# Fitting a minibinder to an ArsR-family regulator

A tryptophan stands out from one helix of the target, an ArsR-family transcriptional regulator from Burkholderiaceae, with other aromatic residues and leucines nearby and charged side chains around them. A 72-residue minibinder is modelled against this mostly helical site. All structures and outcomes here come from prediction, and none from laboratory measurement.

Target sequence, possibly one domain of the protein: MNPNDRSPDRLDAIFSALADPTRRSILGRLRDGSLTVGELAAPYDVSLNAISKHVKTLEKAGLIRREIRGREHTCQLDAANLEEVQRWLDHYTAFWSERLDALDRHLAARRKQKPPRS

Starting binder: SKDADEILKYIEKDAKEAPGIPKLFVRLLAEVVRKNKNKSAEEIAKELRKFPEKELIEMLDDVKKIVNEANQ

The two are predicted to dock like this:
């Protein structure tokens, strides 16, 4: 698996979009089909404008698509991109644990090189 | 503080050498270090492990549910 198929700015956008539990809840609601922005806003006690900002963030990350039919804006999952993001997250989670183990080893090696009295 | 500074430099160097690490994530790790600057290096490393592991696991679990249930 090659996690570098996307630019660093794209990966930042994906992580930023997924870090917010409200945006993950929005994605979950779109599993069963498309919803309008108004329908997405109904269960959250926030303005339509606030939900529209979440939708724009998800769209920029490529996690949803928006379609305009007349005056209606509908949102739907980009299922293929979500499957790719899932595989990338699986890979990155294992990799990250290894990087933290490397930090622990670095700190242990530093301690042996620097006597504690300093 | 000296331990915190050294850990910050290590995180920044490690991020440059391991392509694909999101810049947002590196910034979030740096904030954990700064909030714990008065603690020992070992205590800071423990806090760093709590944050990235928790955040990544929550994201992964939610994404897996979305993908798997959409395929049913």
């Amino acid at each position: 698996m090659n996690p570098n198929d996307r630019s660093p700015d794209r990966l930042d956008a994906i992580f930023s979009a997924l870090a917010d539990p409200t945006r993950r809840s929005i994605l979950g609601r779109l599993r069963d089909g498309s919803l309008t922005v108004g329908e997405l806003a109904a269960p959250y006690d926030v303005s339509l404008n606030a939900i529209s900002k979440h939708v724009k963030t998800l769209e920029k990350a490529g996690l949803i698509r928006r379609e305009i039919r007349g005056r209606e804006h509908t949102c739907q999952l980009d299922a293929a991109n979500l499957e790719e993001v899932q595989r990338w997250l699986d890979h990155y989670t294992a990799f990250w644990s290894e990087r933290l183990d490397a930090l622990d080893r670095h700190l242990a090696a530093r301690r042996k090189q620097k006597p504690p009295r300093s | 503080s000296k331990d915190a500074d050294e850990i910050l430099k290590y995180i920044e160097k490690d991020a440059k050498e391991a392509p694909g690490i999101p810049k947002l994530f590196v910034r979030l790790l740096a904030e954990v270090v700064r909030k714990n600057k008065n603690k020992s290096a070992e205590e800071i490393a423990k806090e760093l492990r709590k944050f990235p592991e928790k955040e990544l696991i929550e994201m992964l679990d939610d994404v897996k549910k979305i993908v798997n249930e959409a395929n049913q």

Each variant makes one mutation in the running best and is compared with it. The starting binder is the first running best.

## P22A

Q: Binder P22, in the loop before helix 2, nestles against target D12, F15, W88 and Y92. Is P22A a predicted gain, loss or neutral change for binding?

A: A loss, and the mutation is dropped. The variant has no reliably modelled placement, so its contacts cannot be read. Proline probably both stiffens the loop and offers a ring to the target's aromatics, which alanine cannot do.

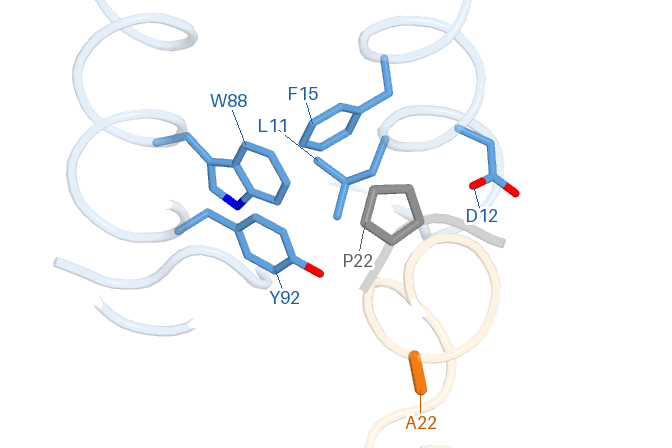
P22A, laid onto the earlier design's pose, near target D12, F15, W88 and Y92, with the old side chain gray, the new one orange and target residues blue. The close-ups each come from a single predicted structure, whose polar contacts are dashed; the text goes by what most predictions agree on, which may be fewer bonds.

## Y10W

Q: Binder Y10, on helix 1, lies against target L103 and H106. Is Y10W tolerated without loss of predicted affinity?

A: Yes, with affinity about unchanged, and the running best keeps Y10. Tryptophan holds those contacts and adds target A102. The patch seems to have room for a larger ring without rewarding it.

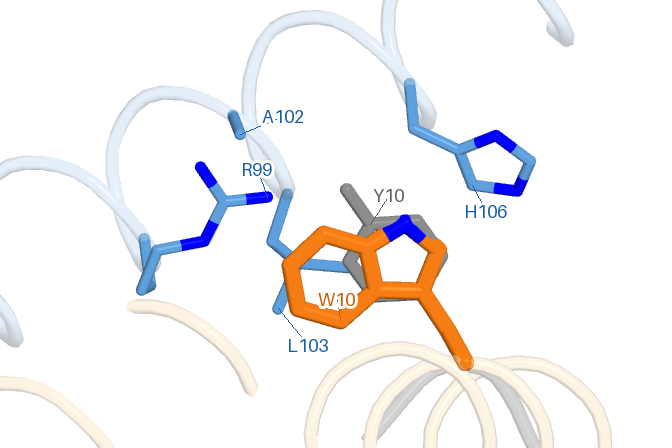
Y10W beside target A102, L103 and H106.

## D14E

Q: Binder D14, on helix 1, rests against target R99 and forms a salt bridge with it. Is predicted binding diminished in the D14E variant?

A: No, it is about the same, and D14 stays. Glutamate preserves both interactions. Elsewhere, binder Y10 gains a hydrogen bond to the backbone of target R99, and binder F25 meets target F15. The longer acid apparently does much the same job.

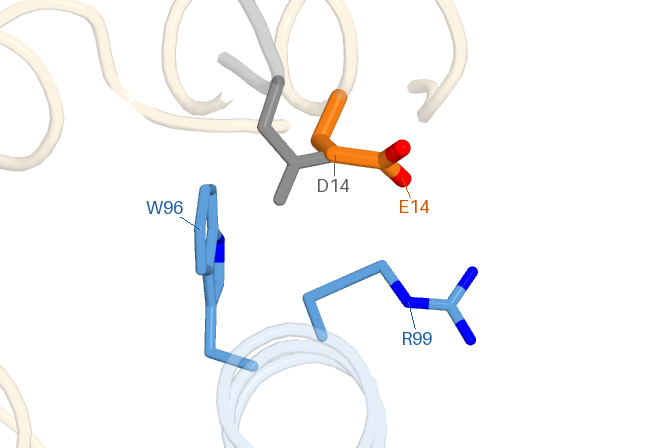
D14E with target W96 and R99.

## Y10F

Q: Binder Y10 has its ring against target L103 and H106. Does Y10F impair modelled binding?

A: No, it improves binding and becomes the running best. Phenylalanine touches target A102, L103 and H106, while binder F25 gains target F15 and binder K23 loses a close contact with target D12. Tryptophan reached the same residues without benefit, so contacts alone do not explain the gain. A compact ring with no polar group may suit this largely nonpolar patch.

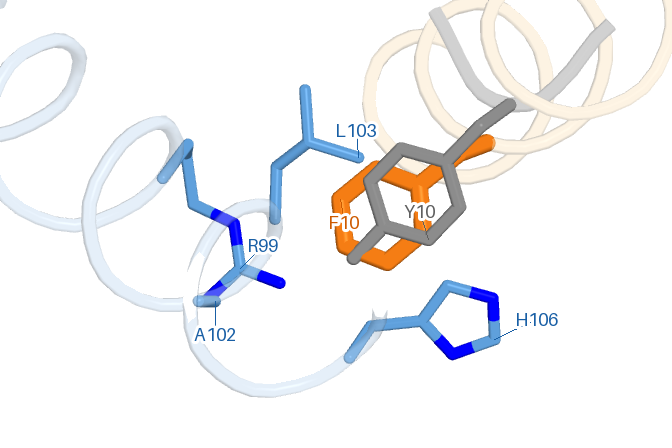
Y10F beside target A102, L103 and H106.

## M59I

Q: Binder M59, on helix 3, reaches among target F15, L18, A19 and L89. Does M59I count as a gain, a loss or neutral for predicted binding?

A: A loss, so M59 stays. Of those partners, isoleucine retains only L18. Binder K23 also trades contact with target P8 for D12. Methionine's long, flexible chain probably fills a hydrophobic recess that a shorter, branched one cannot.

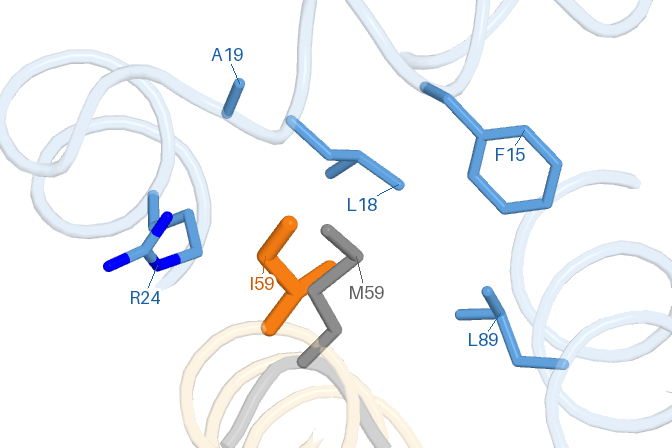
M59I among target F15, L18, A19 and L89.

## E69T

Q: Binder E69, late in helix 3, leans on target R31 and pairs with its charge. Is E69T tolerated without loss of computed affinity?

A: Yes, affinity is essentially unchanged, and the running best keeps E69. Threonine still touches R31 without the salt bridge, and binder K23 regains contact with target D12. A charge pair at the rim may add little because water competes for both partners.

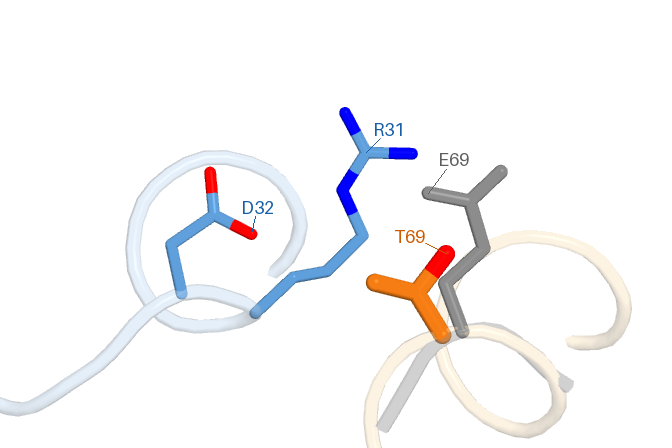
E69T next to target R31 and D32.

## E6Q

Q: Binder E6, on helix 1, makes a hydrogen bond to target H106 and a salt bridge to target R110. Is binding expected to diminish in the E6Q variant?

A: Yes, it is diminished, and E6 stays. Glutamine makes only a hydrogen bond to R110, and binder F10 loses touch with H106. The amide may sit less well between these neighbours, though this result alone does not show that a charge is required.

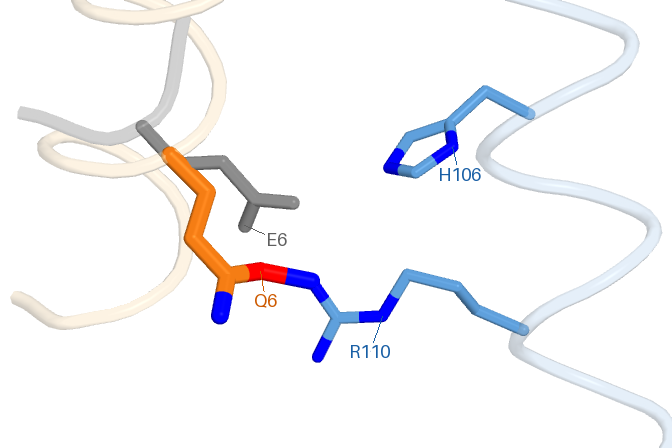
E6Q with target H106 and R110.

## A70Q

Q: Binder A70, near the end of helix 3, only grazes target R31 and L77. Is A70Q predicted to impair binding?

A: Yes, binding is impaired, and A70 stays. Glutamine brushes the same residues and target A79 without gaining a firm hold. Binder I66 loses contact with target R31, and binder K23 with target P8. The larger polar side chain may unsettle this end of the helix.

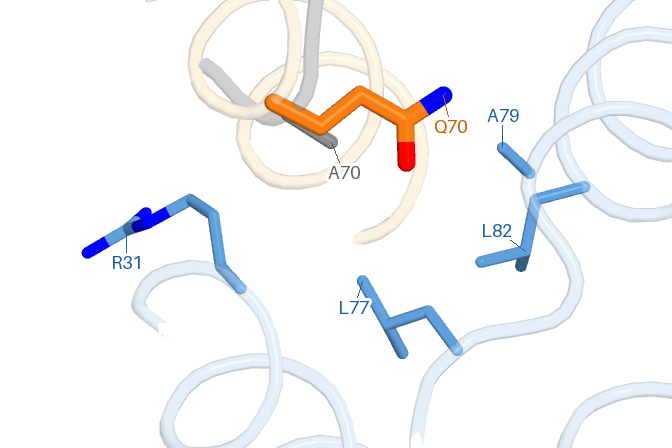
A70Q near target R31, L77 and A79.

## R49V

Q: Binder R49, on helix 3, lies along target L100, hydrogen-bonds to its backbone and forms salt bridges with target D101 and D104. Is R49V a gain, a loss or neutral for modelled binding?

A: A loss, so R49 stays. The prediction gives no dependable arrangement for this variant. Arginine likely serves as an anchor, its stem covering the leucine and its charged tip meeting the acids. Valine has neither the reach nor the charge.

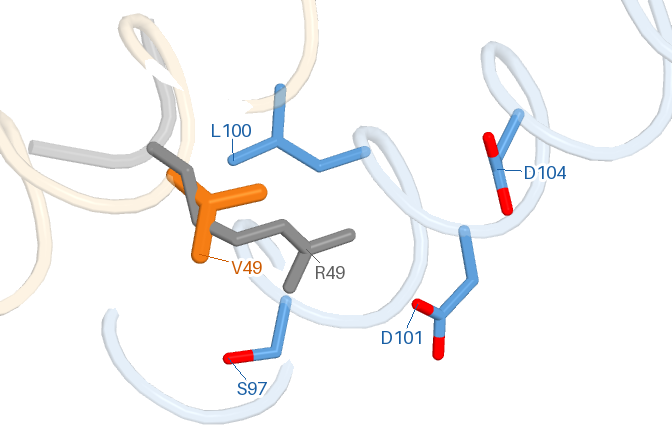
R49V near target L100, D101 and D104.

## P22S

Q: In the running best, binder P22 sits against target L11, D12 and W88. Is P22S tolerated without loss of predicted affinity?

A: No, affinity is lost, and proline stays. Serine hydrogen-bonds to D12 and touches target F15 but gives up L11 and W88, while binder M59 loses target L89. As with alanine, the likely cost is the missing rigid, nonpolar ring, which a hydrogen bond does not replace.

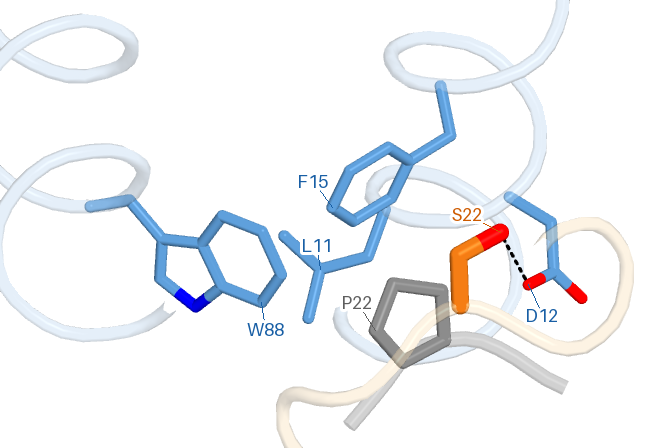
P22S among target L11, D12, F15 and W88.

## L60H

Q: Binder L60, on helix 3, contacts target L89 and D90. Is computed binding diminished in the L60H variant?

A: No, it is enhanced, and this variant becomes the running best. Histidine keeps those contacts, extends to target T93, and hydrogen-bonds to D90 and T93. The backbone of binder G20 gains a hydrogen bond to target W88, while binder K64 loses its salt bridge to D90. A polar ring plausibly suits this border between nonpolar and polar surface better than leucine does.

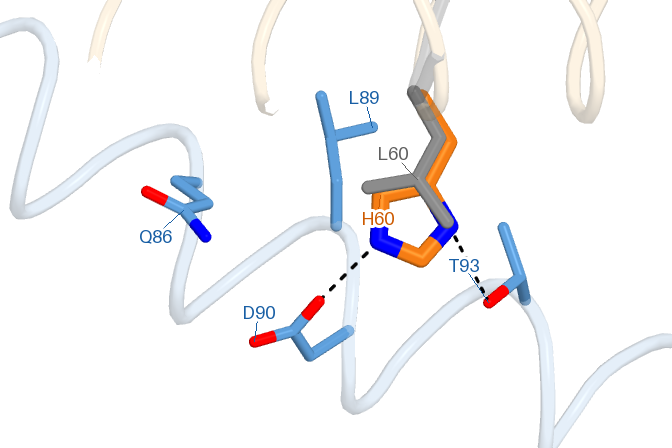
L60H with target L89, D90 and T93.

## I66M

Q: Binder I66, on helix 3, fits against target L27 and G28. Does I66M impair predicted binding?

A: Yes, and by a large margin, so I66 stays. Methionine keeps L27, leaves G28 and spreads to target R24, R31 and L82. Touching more residues need not mean a closer fit. Compact isoleucine may match the shallow surface over the glycine, though the contacts do not explain so large a drop.

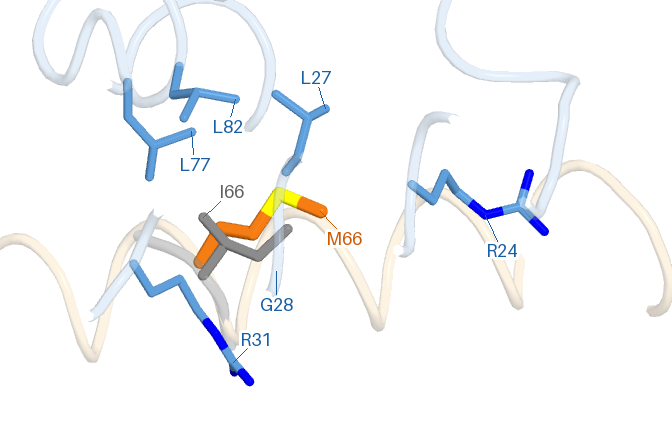
I66M among target R24, L27, G28, R31 and L82.

## E58K

Q: Binder E58, on helix 3, forms a salt bridge with target R24. Is E58K a predicted gain, loss or neutral change for binding?

A: Neutral, and the running best keeps E58. Lysine makes only glancing contact with R24, and binder E6 settles against target R110. The charge reversal may cost little because lysine can turn toward water, while binder D62 also offers R24 an acidic partner.

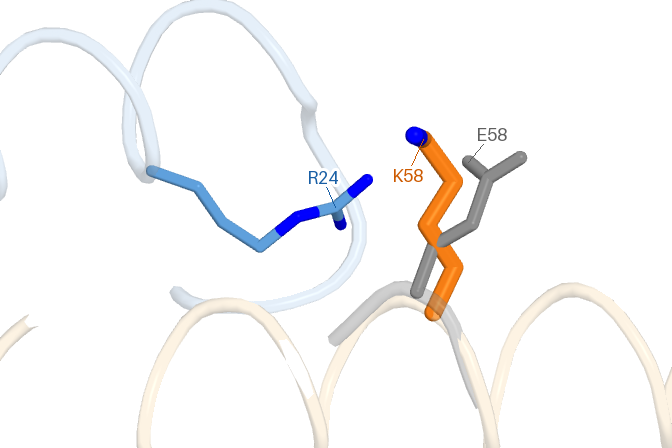
E58K beside target R24.

## K23H

Q: Binder K23, at the start of helix 2, touches target P8 and D12 and has a backbone hydrogen bond to D12. Is K23H tolerated without loss of modelled affinity?

A: Yes, affinity is about level, and K23 stays. Histidine keeps the P8 contact and the hydrogen bond but no longer rests against D12. The backbone probably matters more here than the side chain.

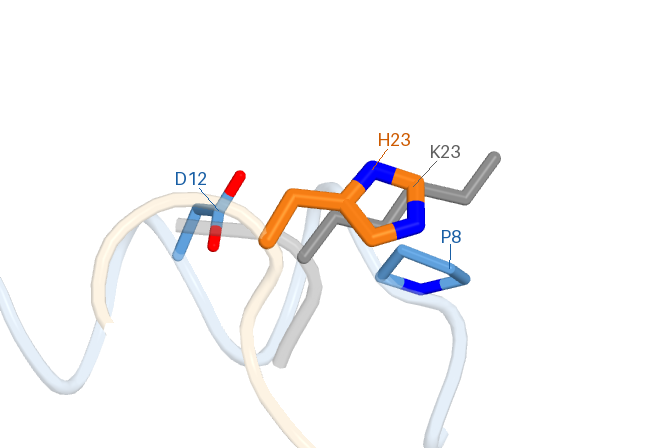
K23H with target P8 and D12.

## P52Y

Q: Binder P52, in helix 3, touches target W96. Is predicted binding diminished in the P52Y variant?

A: No, it is greatly enhanced, giving a new running best. Tyrosine lies against target W96, S97 and L100 and hydrogen-bonds to the backbone of target T93. Binder I11 now reaches W96 and binder I57 reaches T93, while binder E58 loses its salt bridge to target R24. The ring likely covers surface that proline left open, and removing a proline may also relax the helix.

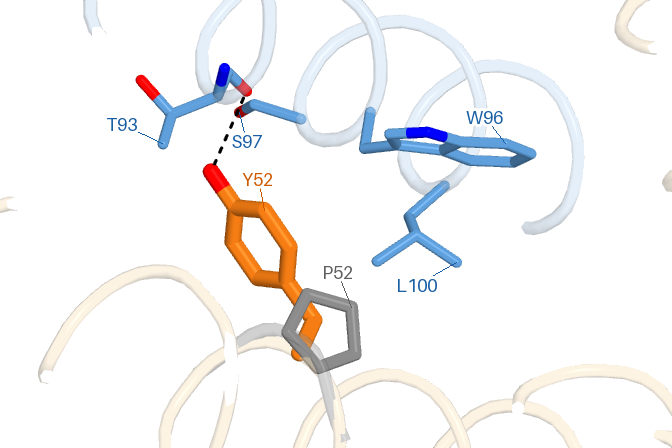
P52Y with target T93, W96, S97 and L100.

## D14S

Q: Binder D14 still touches target R99 and pairs with its charge. Is D14S expected to impair binding?

A: No, it improves binding and becomes the running best. Serine gives up the salt bridge but touches both R99 and target W96. Binder F10 shifts from target H106 to R99, and binder I11 and L56 lose contact with W96. Since glutamate was no better than aspartate, a small, uncharged residue may fit beside the tryptophan more comfortably than either acid.

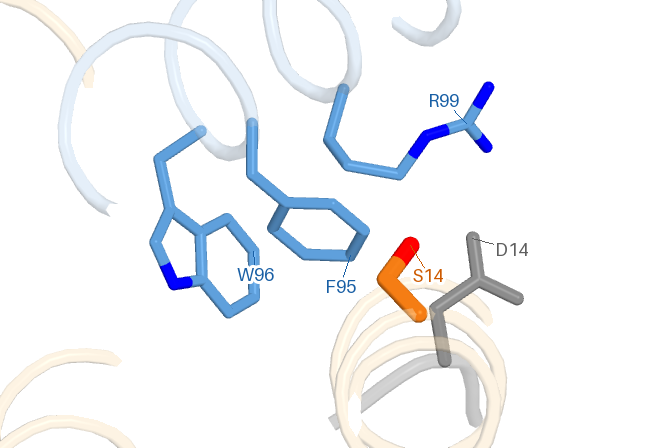
D14S with target F95, W96 and R99.

## E6S

Q: Binder E6 still has its hydrogen bond to target H106 and its salt bridge to target R110. Is E6S a gain, a loss or neutral for computed binding?

A: Neutral, and the running best keeps E6. Serine makes no persistent contact with the target, and binder R49 loses its hydrogen bond to the backbone of target L100. The glutamate's interactions therefore look dispensable in this design. The contacts do not explain why glutamine fared worse, though it was tried in an earlier running best.

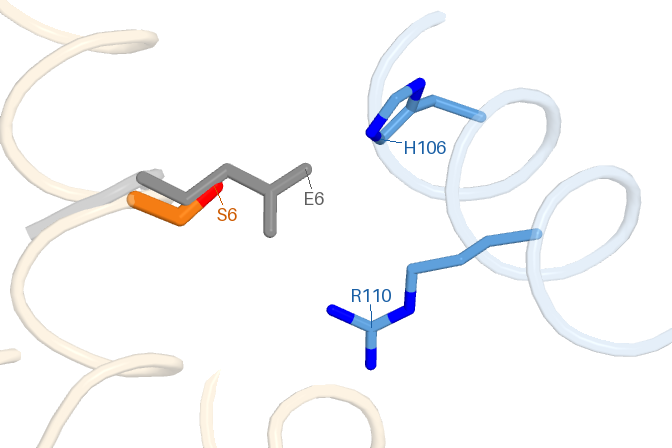
E6S near target H106 and R110.

## The resulting design

The best design overall carries Y10F, D14S, P52Y and L60H. It is predicted to bind far better than the starting binder, with a confidently modelled interface.

Final binder: SKDADEILKFIEKSAKEAPGIPKLFVRLLAEVVRKNKNKSAEEIAKELRKFYEKELIEMHDDVKKIVNEANQ

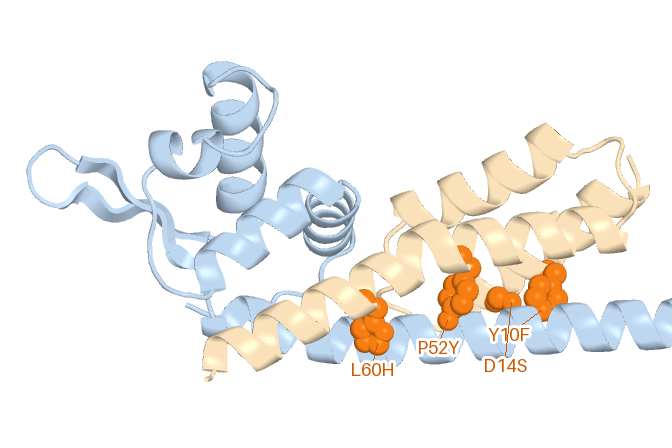
The whole final complex, with the target pale blue, the binder pale orange and the side chains that differ from the start as orange spheres.

## What this target wants from a binder

The predictions favor close coverage of target W96 and its neighbours. That means tyrosine at binder position 52, offering both a broad ring and a hydrogen bond, small, uncharged serine at 14, and phenylalanine at 10 against target A102 and L103. Binder I21, F25 and L29 also touch W96, though they are untested.

Elsewhere they favor a specific shape at each nonpolar patch: rigid proline at binder position 22 by target W88, flexible methionine at 59 by target F15 and L18, and compact isoleucine at 66 over target L27 and G28. Polar groups appear most useful when the side chain also lies snugly against the target, as binder H60 does at target D90 and T93, and binder R49 at target L100, D101 and D104.

Binder positions 23, 58 and 69 accept the substitutions tried, and position 6 accepts serine, so a salt bridge need not be worth preserving. The predictions argue against removing the binder's loop proline or R49, swapping isoleucine and methionine at 59 or 66, and placing glutamine at 6 or 70.